The target is acyl carrier protein.

Target sequence: MDLNLKKMTQLETEIVNFFKSSTGLRDIGLDTNIGNEKYKIFDLDAENLMETFFKKYNIDYSNFTVSKYFIYPNYSWRSLVFIRLFFDKVEYPLKPALTIKHLIEVAMRKKWFDPS

Starting nanobody, numbered sequentially along the chain: QVQLQESGGGLVQPGGSLRLSCAASGFTVGDYGMSWVRQAPGEGREWVSYISPGRGRTYYADSVKGRFTIARDNVKNTLYLLMDSLKSDDTAVYYCARLNITPEGNRLIVEFDVWGQGTQVTVSS

Computed backbone of the complex, before any changes:
Amino acid sequence: MDLNLKKMTQLETEIVNFFKSSTGLRDIGLDTNIGNEKYKIFDLDAENLMETFFKKYNIDYSNFTVSKYFIYPNYSWRSLVFIRLFFDKVEYPLKPALTIKHLIEVAMRKKWFDPS
Amino acid sequence: QVQLQESGGGLVQPGGSLRLSCAASGFTVGDYGMSWVRQAPGEGREWVSYISPGRGRTYYADSVKGRFTIARDNVKNTLYLLMDSLKSDDTAVYYCARLNITPEGNRLIVEFDVWGQGTQVTVSS
């Protein structure tokens, strides 16, 4: 009981610190939506962030789709998206939240699952 | 008042190097995605490079990979473009731009919402 609680607290601290160091953002906590547009994590940056997290914690992420939670243009469109942003605005749908608390649960299960 | 001002352009011979600066005021450069874009005479605008917020992952157009480096200095609040092995095809006005993502109604809007005035780079023998 006490050992399992200590392991939980340690894992939470490690994952919060992972996201702080990986993004350079100071206000990362358990309820933080890491995909929130105010953090401006998108495209390859979002892909690299999440892939690094999943690999560090040996998580099976075969069912994870980065574009569901982050702005992520199609690979073949990447150059075209930047050209379009130069001349106009690009619109994306609002994204469901991806909280640090959920990612901790994913790390404990070693397998991606969608937040409820 | 949000502003960007480029400097450091000039005349350089092929194979030469230049460092462009983009001084930001009214916002913290590290909080936004920042881009370099160029426009040659009689041509459309071409995206050159991008650096993401925070930690700062970098991305380059194929035409400049291995020759150009984007960087920022958060203490000086300044974006840089280090250009090496310059070619005549690099002759252009170079602009820096701030990427912003804002909610509008039921959508997220991604745009370059702040631009500098540009700095001329001329690569000529």
């Amino acid at each position: 009981m006490d050992l399992n609680l200590k392991k939980m607290t340690q894992l939470e601290t490690e994952i919060v610190n992972f996201f702080k160091s990986s993004t350079g953002l100071r206000d990362i906590g358990l309820d933080t939506n890491i995909g929130n547009e105010k953090y401006k994590i998108f495209d390859l940056d979002a892909e690299n962030l999440m892939e690094t997290f999943f690999k560090k914690y040996n998580i099976d992420y075969s069912n994870f789709t980065v574009s569901k939670y982050f702005i992520y243009p199609n690979y073949s469109w990447r150059s075209l998206v930047f050209i379009r942003l130069f001349f106009d605005k690009v619109e994306y749908p609002l994204k469901p939240a991806l909280t640090i608390k959920h990612l901790i649960e994913v790390a404990m299960r070693k397998k991606w699952f969608d937040p409820s | 008042q949000v502003q960007l001002q480029e400097s450091g352009g000039g005349l350089v011979q092929p194979g030469g190097s230049l460092r462009l600066s983009c001084a930001a005021s009214g916002f913290t450069v590290g909080d936004y995605g920042m881009s370099w874009v160029r426009q040659a005479p009689g041509e459309g605008r071409e995206w050159v490079s991008y650096i993401s917020p925070g930690r700062g992952r970098t991305y380059y157009a194929d035409s400049v990979k291995g020759r150009f480096t984007i960087a920022r200095d958060n203490v000086k609040n300044t974006l840089y473009l280090l250009m090496d092995s310059l070619k005549s095809d690099d002759t252009a006005v170079y602009y820096c731009a701030r990427l912003n993502i804002t909610p509008e109604g039921n959508r997220l809007i991604v745009e370059f919402d702040v631009w500098g005035q540009g700095t001329q780079v001329t690569v000529s023998s």

All structures and outcomes described here are computed predictions, and none has been measured in an experiment.

The first variant swaps E to G at position 111, in the binder's CDR3, and predicted affinity is essentially unchanged. E111 lies against target K89, whereas glycine only grazes K89 and L85. Elsewhere, binder W47 picks up target S79 and I83, and binder A97 meets target F86, which may offset the missing side chain. The starting sequence remains the best design so far.

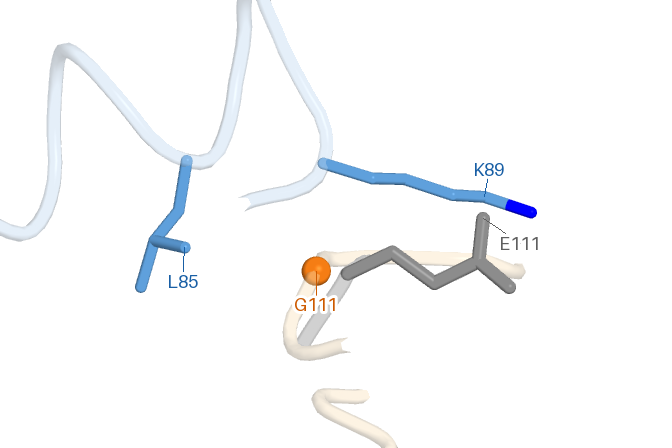
E to G at position 111 beside target L85 and K89, with the old side chain in gray, the new one in orange and target residues in blue. Each close-up shows one of several predicted models, with close polar atoms joined by dashes; some don't hold up in repeat predictions, and the text doesn't count them.

Pairing Y to D at position 50 in CDR2 with R to N at position 107 in CDR3 gives a predicted loss. Before the swaps, Y50 rests on target F82, and R107 skims the target stretch from E91 to L94. The variant has no reliable pose, so its contacts cannot be read. A carboxylate would plausibly be a poor neighbor for a phenylalanine ring, but either swap could be responsible. Neither is kept.

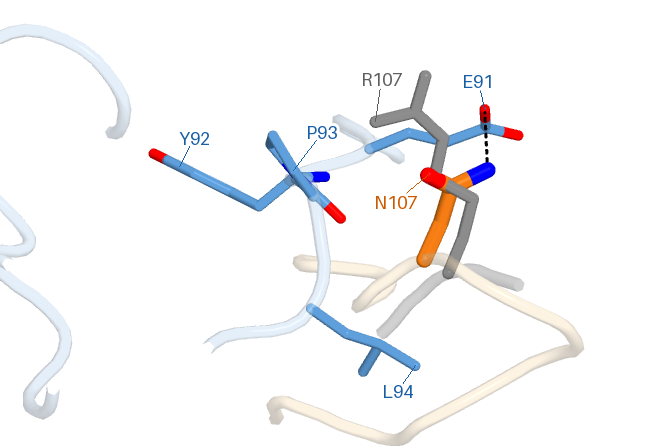
R to N at position 107, with target E91, Y92, P93 and L94.

R to N at position 57 in CDR2, together with L to E at position 108 in CDR3, is expected to reduce affinity. R57 forms a salt bridge with target D45 and touches N48. L108 sits among target E37, I71, Y92 and L94, its backbone hydrogen-bonded to that of Y92. The new arrangement is uncertain, but asparagine cannot keep the salt bridge, and glutamate would bring charge into a largely nonpolar site next to another acid. Both are plausible costs, and the pair is dropped.

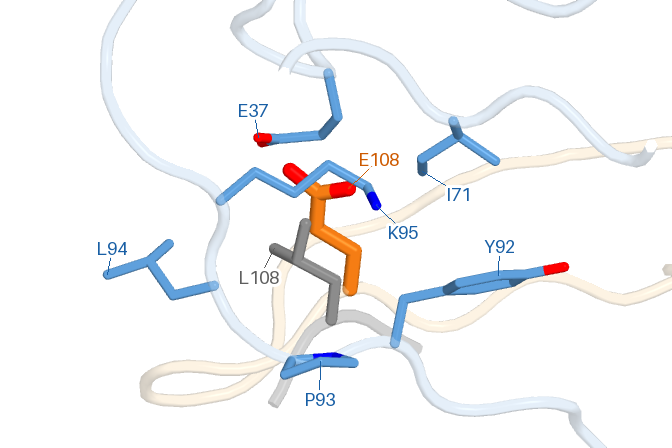
L to E at position 108, among target E37, I71, Y92 and L94.

Swapping R to S at position 55 in CDR2 has a neutral predicted effect. Arginine leans on target S22. Serine instead hydrogen-bonds to the backbone of S22, lies against target T23 and makes a main-chain hydrogen bond with it. A small polar residue seems to serve about as well as a long charged one, and the binder keeps R55.

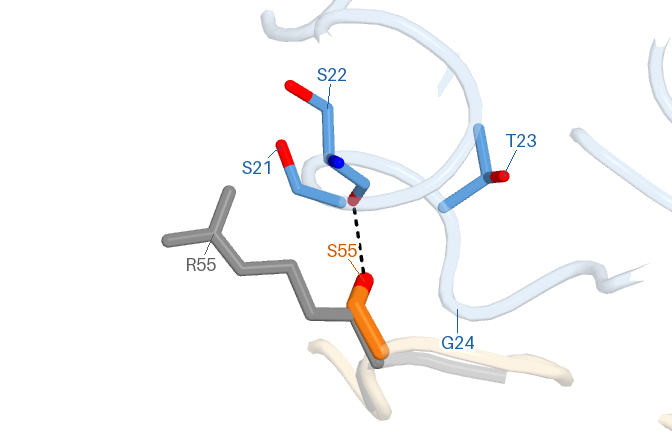
R to S at position 55, near target S21, S22, T23 and G24.

With F to S at position 112 in CDR3, expected affinity stays about level. The phenylalanine ring contacts target F82, L85 and F86, a hydrophobic helical patch, while serine hydrogen-bonds to the backbone of F86. The binder's framework contacts also change: V37 and R45 move from target F86 to F87, W115 loses F86, and S35 gains it. This repacking may compensate for the missing ring. The swap is not carried forward.

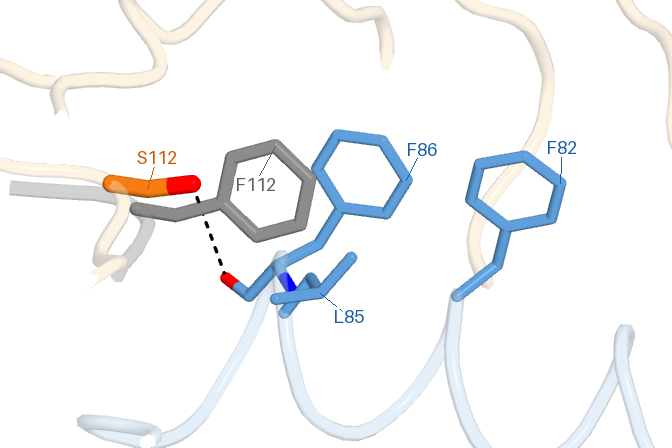
F to S at position 112, with target F82, L85 and F86.

The next variant combines Y to S at position 32 in CDR1 with R to D at position 55, and the predicted effect is negative. In the best design so far, Y32 lies along target K40 and R55 meets target S22. The variant cannot be placed with confidence. Since serine is tolerated at 55, losing arginine is unlikely to be the whole explanation. The missing ring at 32 or a new acid near target D45 may matter more. Both swaps are discarded.

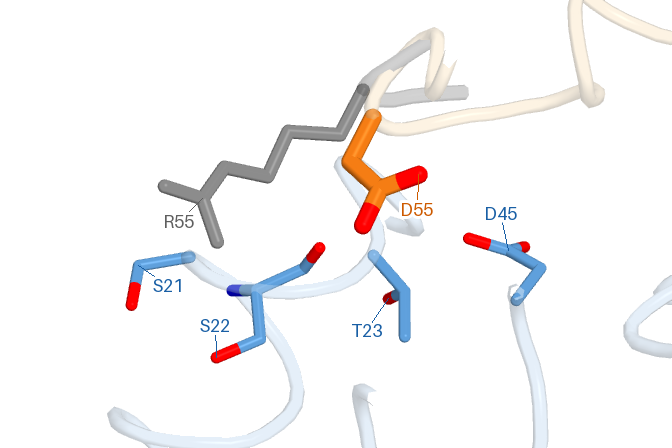
R to D at position 55, laid onto the earlier design's pose, with target S21, S22, T23 and D45.

For Y to W at position 59 in CDR2 plus R to E at position 107, the result is a predicted loss. Y59 rests against target L44 and hydrogen-bonds to the backbone of target D45, and no dependable pose emerges after the swaps. Tryptophan is bulkier and lacks the tyrosine hydroxyl, while glutamate at 107 could be repelled by target E91. The two effects cannot be separated, and the starting sequence stays in place.

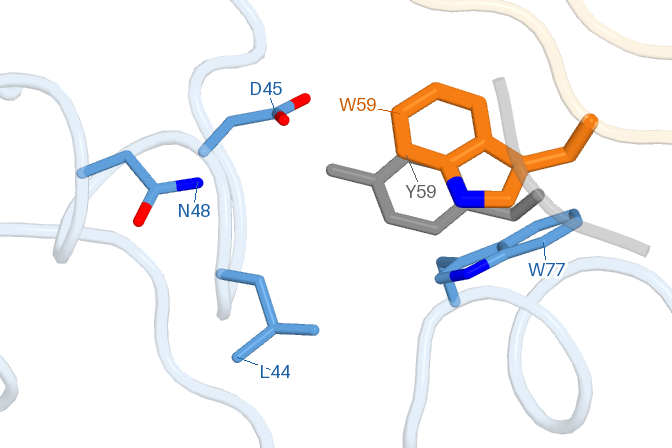
Y to W at position 59, with target L44, D45, N48 and W77.

Y to F at position 32 makes no appreciable difference to predicted binding. Phenylalanine lies against target K40 as tyrosine does, although binder Y50 loses its contact with target F82. The hydroxyl at 32 appears dispensable, consistent with the ring doing the work against the lysine's hydrocarbon chain. Y32 is retained.

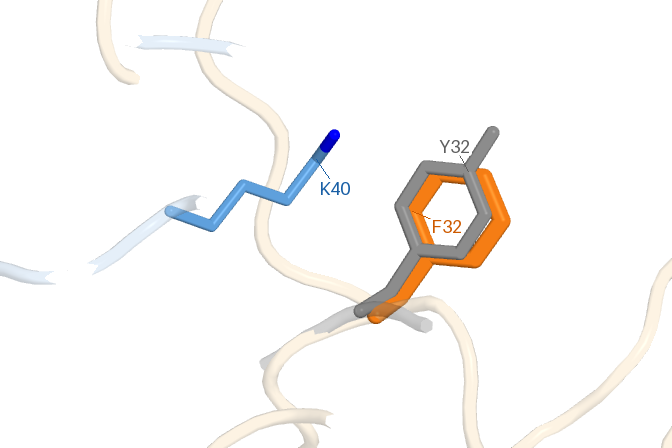
Y to F at position 32, next to target K40.

Changing E to Q at position 111 is expected to enhance affinity. Glutamine keeps the contact with target K89, and framework W47 of the binder gains one with target F86. Removing an acid beside a lysine is not an obvious benefit, and glycine removes the same charge to no effect. A neutral side chain that still reaches K89 may suit the site, though the contacts do not fully explain the result. This variant becomes the best design so far, and Q111 is carried forward.

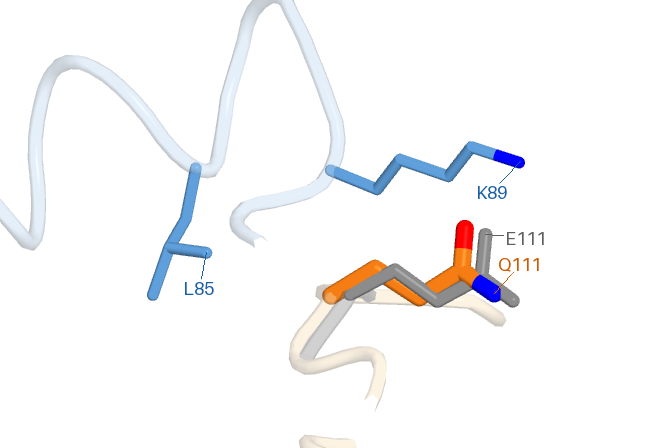
E to Q at position 111, with target L85 and K89.

On that background, P to D at position 53 in CDR2 and I to W at position 101 in CDR3 bring a large predicted loss. P53 only brushes target T23, Y39 and K40, while I101 fits among target E37, K40, F42 and I71. With no trustworthy pose for the variant, the cause stays open. Tryptophan may overfill the space, or replacing proline may alter the shape of CDR2. Neither swap is adopted.

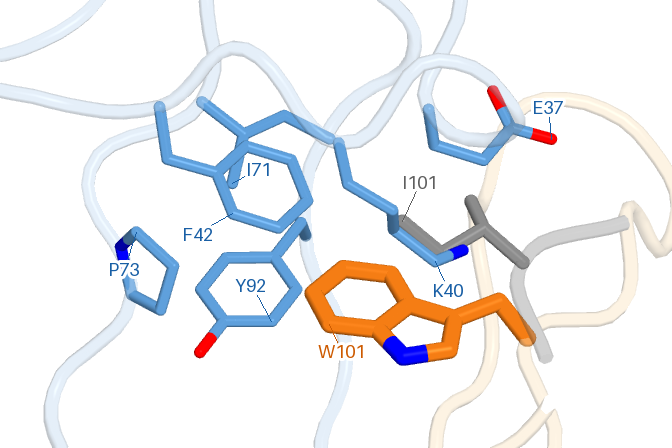
I to W at position 101, among target E37, K40, F42, I71, P73 and Y92.

R to Y at position 107, made alone, has a strongly negative predicted effect. Although R107 is peripheral in the starting model, in the best design so far it forms a salt bridge with target E91 and lies against P93. Tyrosine cannot supply that charge pairing, and the variant's position on the target is unresolved. A preference for positive charge would also fit the earlier losses involving asparagine and glutamate here, although each came with another swap. R107 stays.

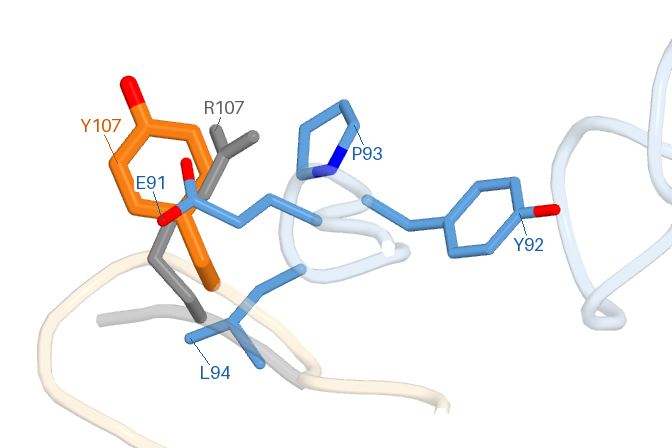
R to Y at position 107, alongside target E91, Y92, P93 and L94.

Two CDR3 swaps, P to V at position 103 and I to V at position 109, together yield a predicted gain. V103 keeps proline's contact with target E37 and also reaches L94. The shorter V109 stays on target K89 but gives up E91. Nearby, binder R107 adds target Y92 and binder L108 adds target P93 and K95, while in CDR2, R55 loses touch with target T23. CDR3 may be settling more closely along this stretch, but neither swap can be credited alone. Both join Q111 in the best design so far.

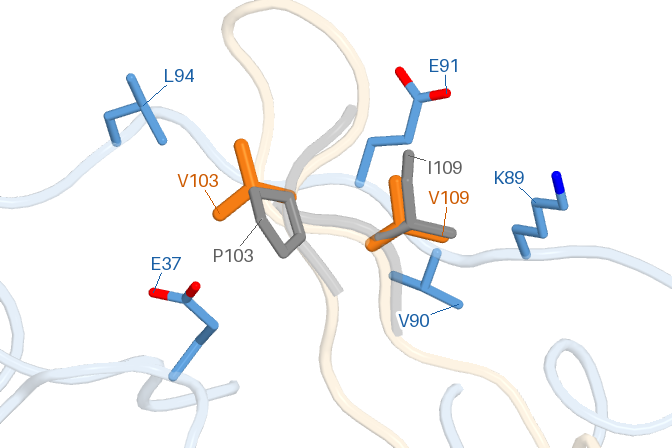
P to V at position 103 and I to V at position 109, with target E37, K89, V90, E91 and L94.

I to P at position 101 is expected to reduce affinity. Isoleucine contacts target E37, K40, F42 and I71, whereas proline reaches only E37 and K38, and the pose shifts. Binder Y32, R45 and R55 lose target K40, F86 and S22, respectively, and binder D31 comes close to the like-charged target D27. Binder N106 gains a backbone hydrogen bond to target L94, and binder V109 meets target E91, apparently without making up the difference. Taken with the tryptophan variant, this suggests that isoleucine's size and shape suit the site. I101 is kept.

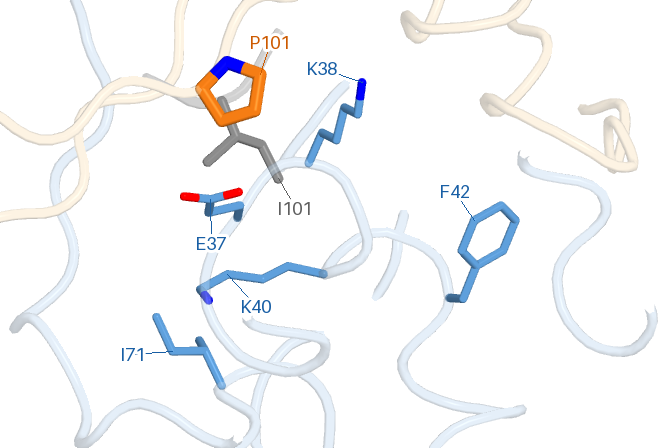
I to P at position 101, with target E37, K38, K40, F42 and I71.

After a swap of R to T at position 55, predicted affinity is much the same. Here arginine hydrogen-bonds to the backbone of target S21 and touches S22. Threonine bonds to the backbone of S22 and sits against S22 and T23. As with serine, one set of polar contacts seems to substitute for another, and the best design so far is unchanged.

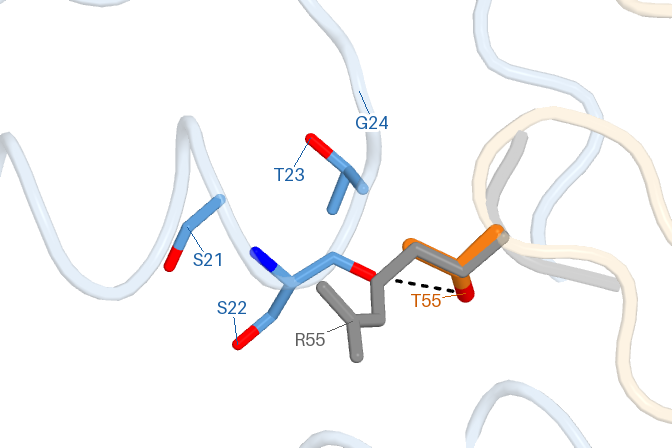
R to T at position 55, near target S21, S22, T23 and G24.

For G to I at position 33 in CDR1, the predicted effect is positive. Glycine has no consistent contact with the target, while isoleucine reaches target K40 and F42. Binder Y50 also gains hydrogen bonds to target D43 and to the backbones of F42 and L44. In exchange, binder Y59 loses its bond to the backbone of target D45, and binder L108 loses target P93. The branched side chain probably fills unused space beside the F42 ring, and may help position Y50. The swap is kept.

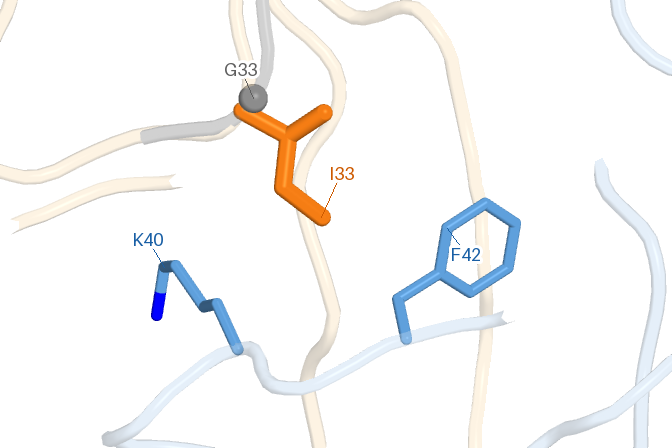
G to I at position 33, beside target K40 and F42.

The best design overall carries G to I at position 33, P to V at position 103, I to V at position 109 and E to Q at position 111. It shows a large predicted gain over the starting nanobody, and its interface is modelled with confidence.

Final sequence: QVQLQESGGGLVQPGGSLRLSCAASGFTVGDYIMSWVRQAPGEGREWVSYISPGRGRTYYADSVKGRFTIARDNVKNTLYLLMDSLKSDDTAVYYCARLNITVEGNRLVVQFDVWGQGTQVTVSS

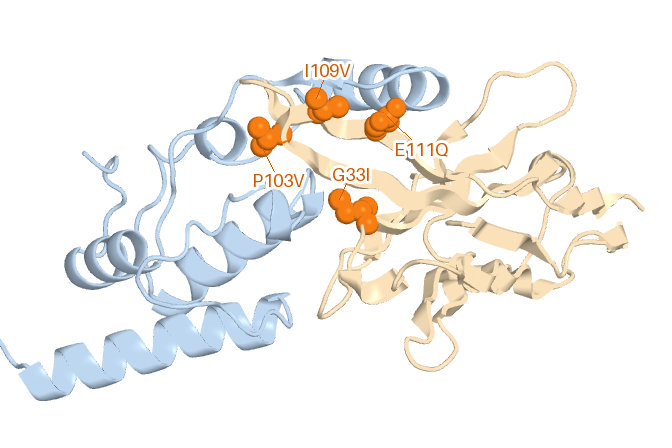
The whole final complex, with the target in pale blue, the binder in pale orange and side chains that differ from the start as orange spheres.

The predictions favor a binder that covers the target surface around K40, F42, I71, Y92 and L94 with medium-sized aliphatic side chains, supplied here by I33, L99, I101, V103, L108 and V110. Binder L108 and V110 also pair their backbones with target Y92 and V90. The target's helical patch of F82, L85 and F86 is covered by binder V37, R45, W47, F112 and W115, although serine is tolerated at 112.

Around these patches, the favored design matches charges, pairing binder R107 with target E91, binder R57 with target D45 and binder E104 with target K89. Of these, R107 has the most direct support. Binder Y50 and Y59 add hydrogen bonds along target F42 to D45, and glutamine is preferred to glutamate or glycine at 111. Position 32 accepts tyrosine or phenylalanine, and position 55 accepts arginine, serine or threonine.

The predictions argue most directly against tyrosine at binder position 107 and proline at 101. Tryptophan at 59 or 101, serine at 32, asparagine at 57 or 107, and new acids at 50, 53, 55, 107 or 108 also warrant caution, though each appears only in a paired swap and its own share of the predicted loss is unknown.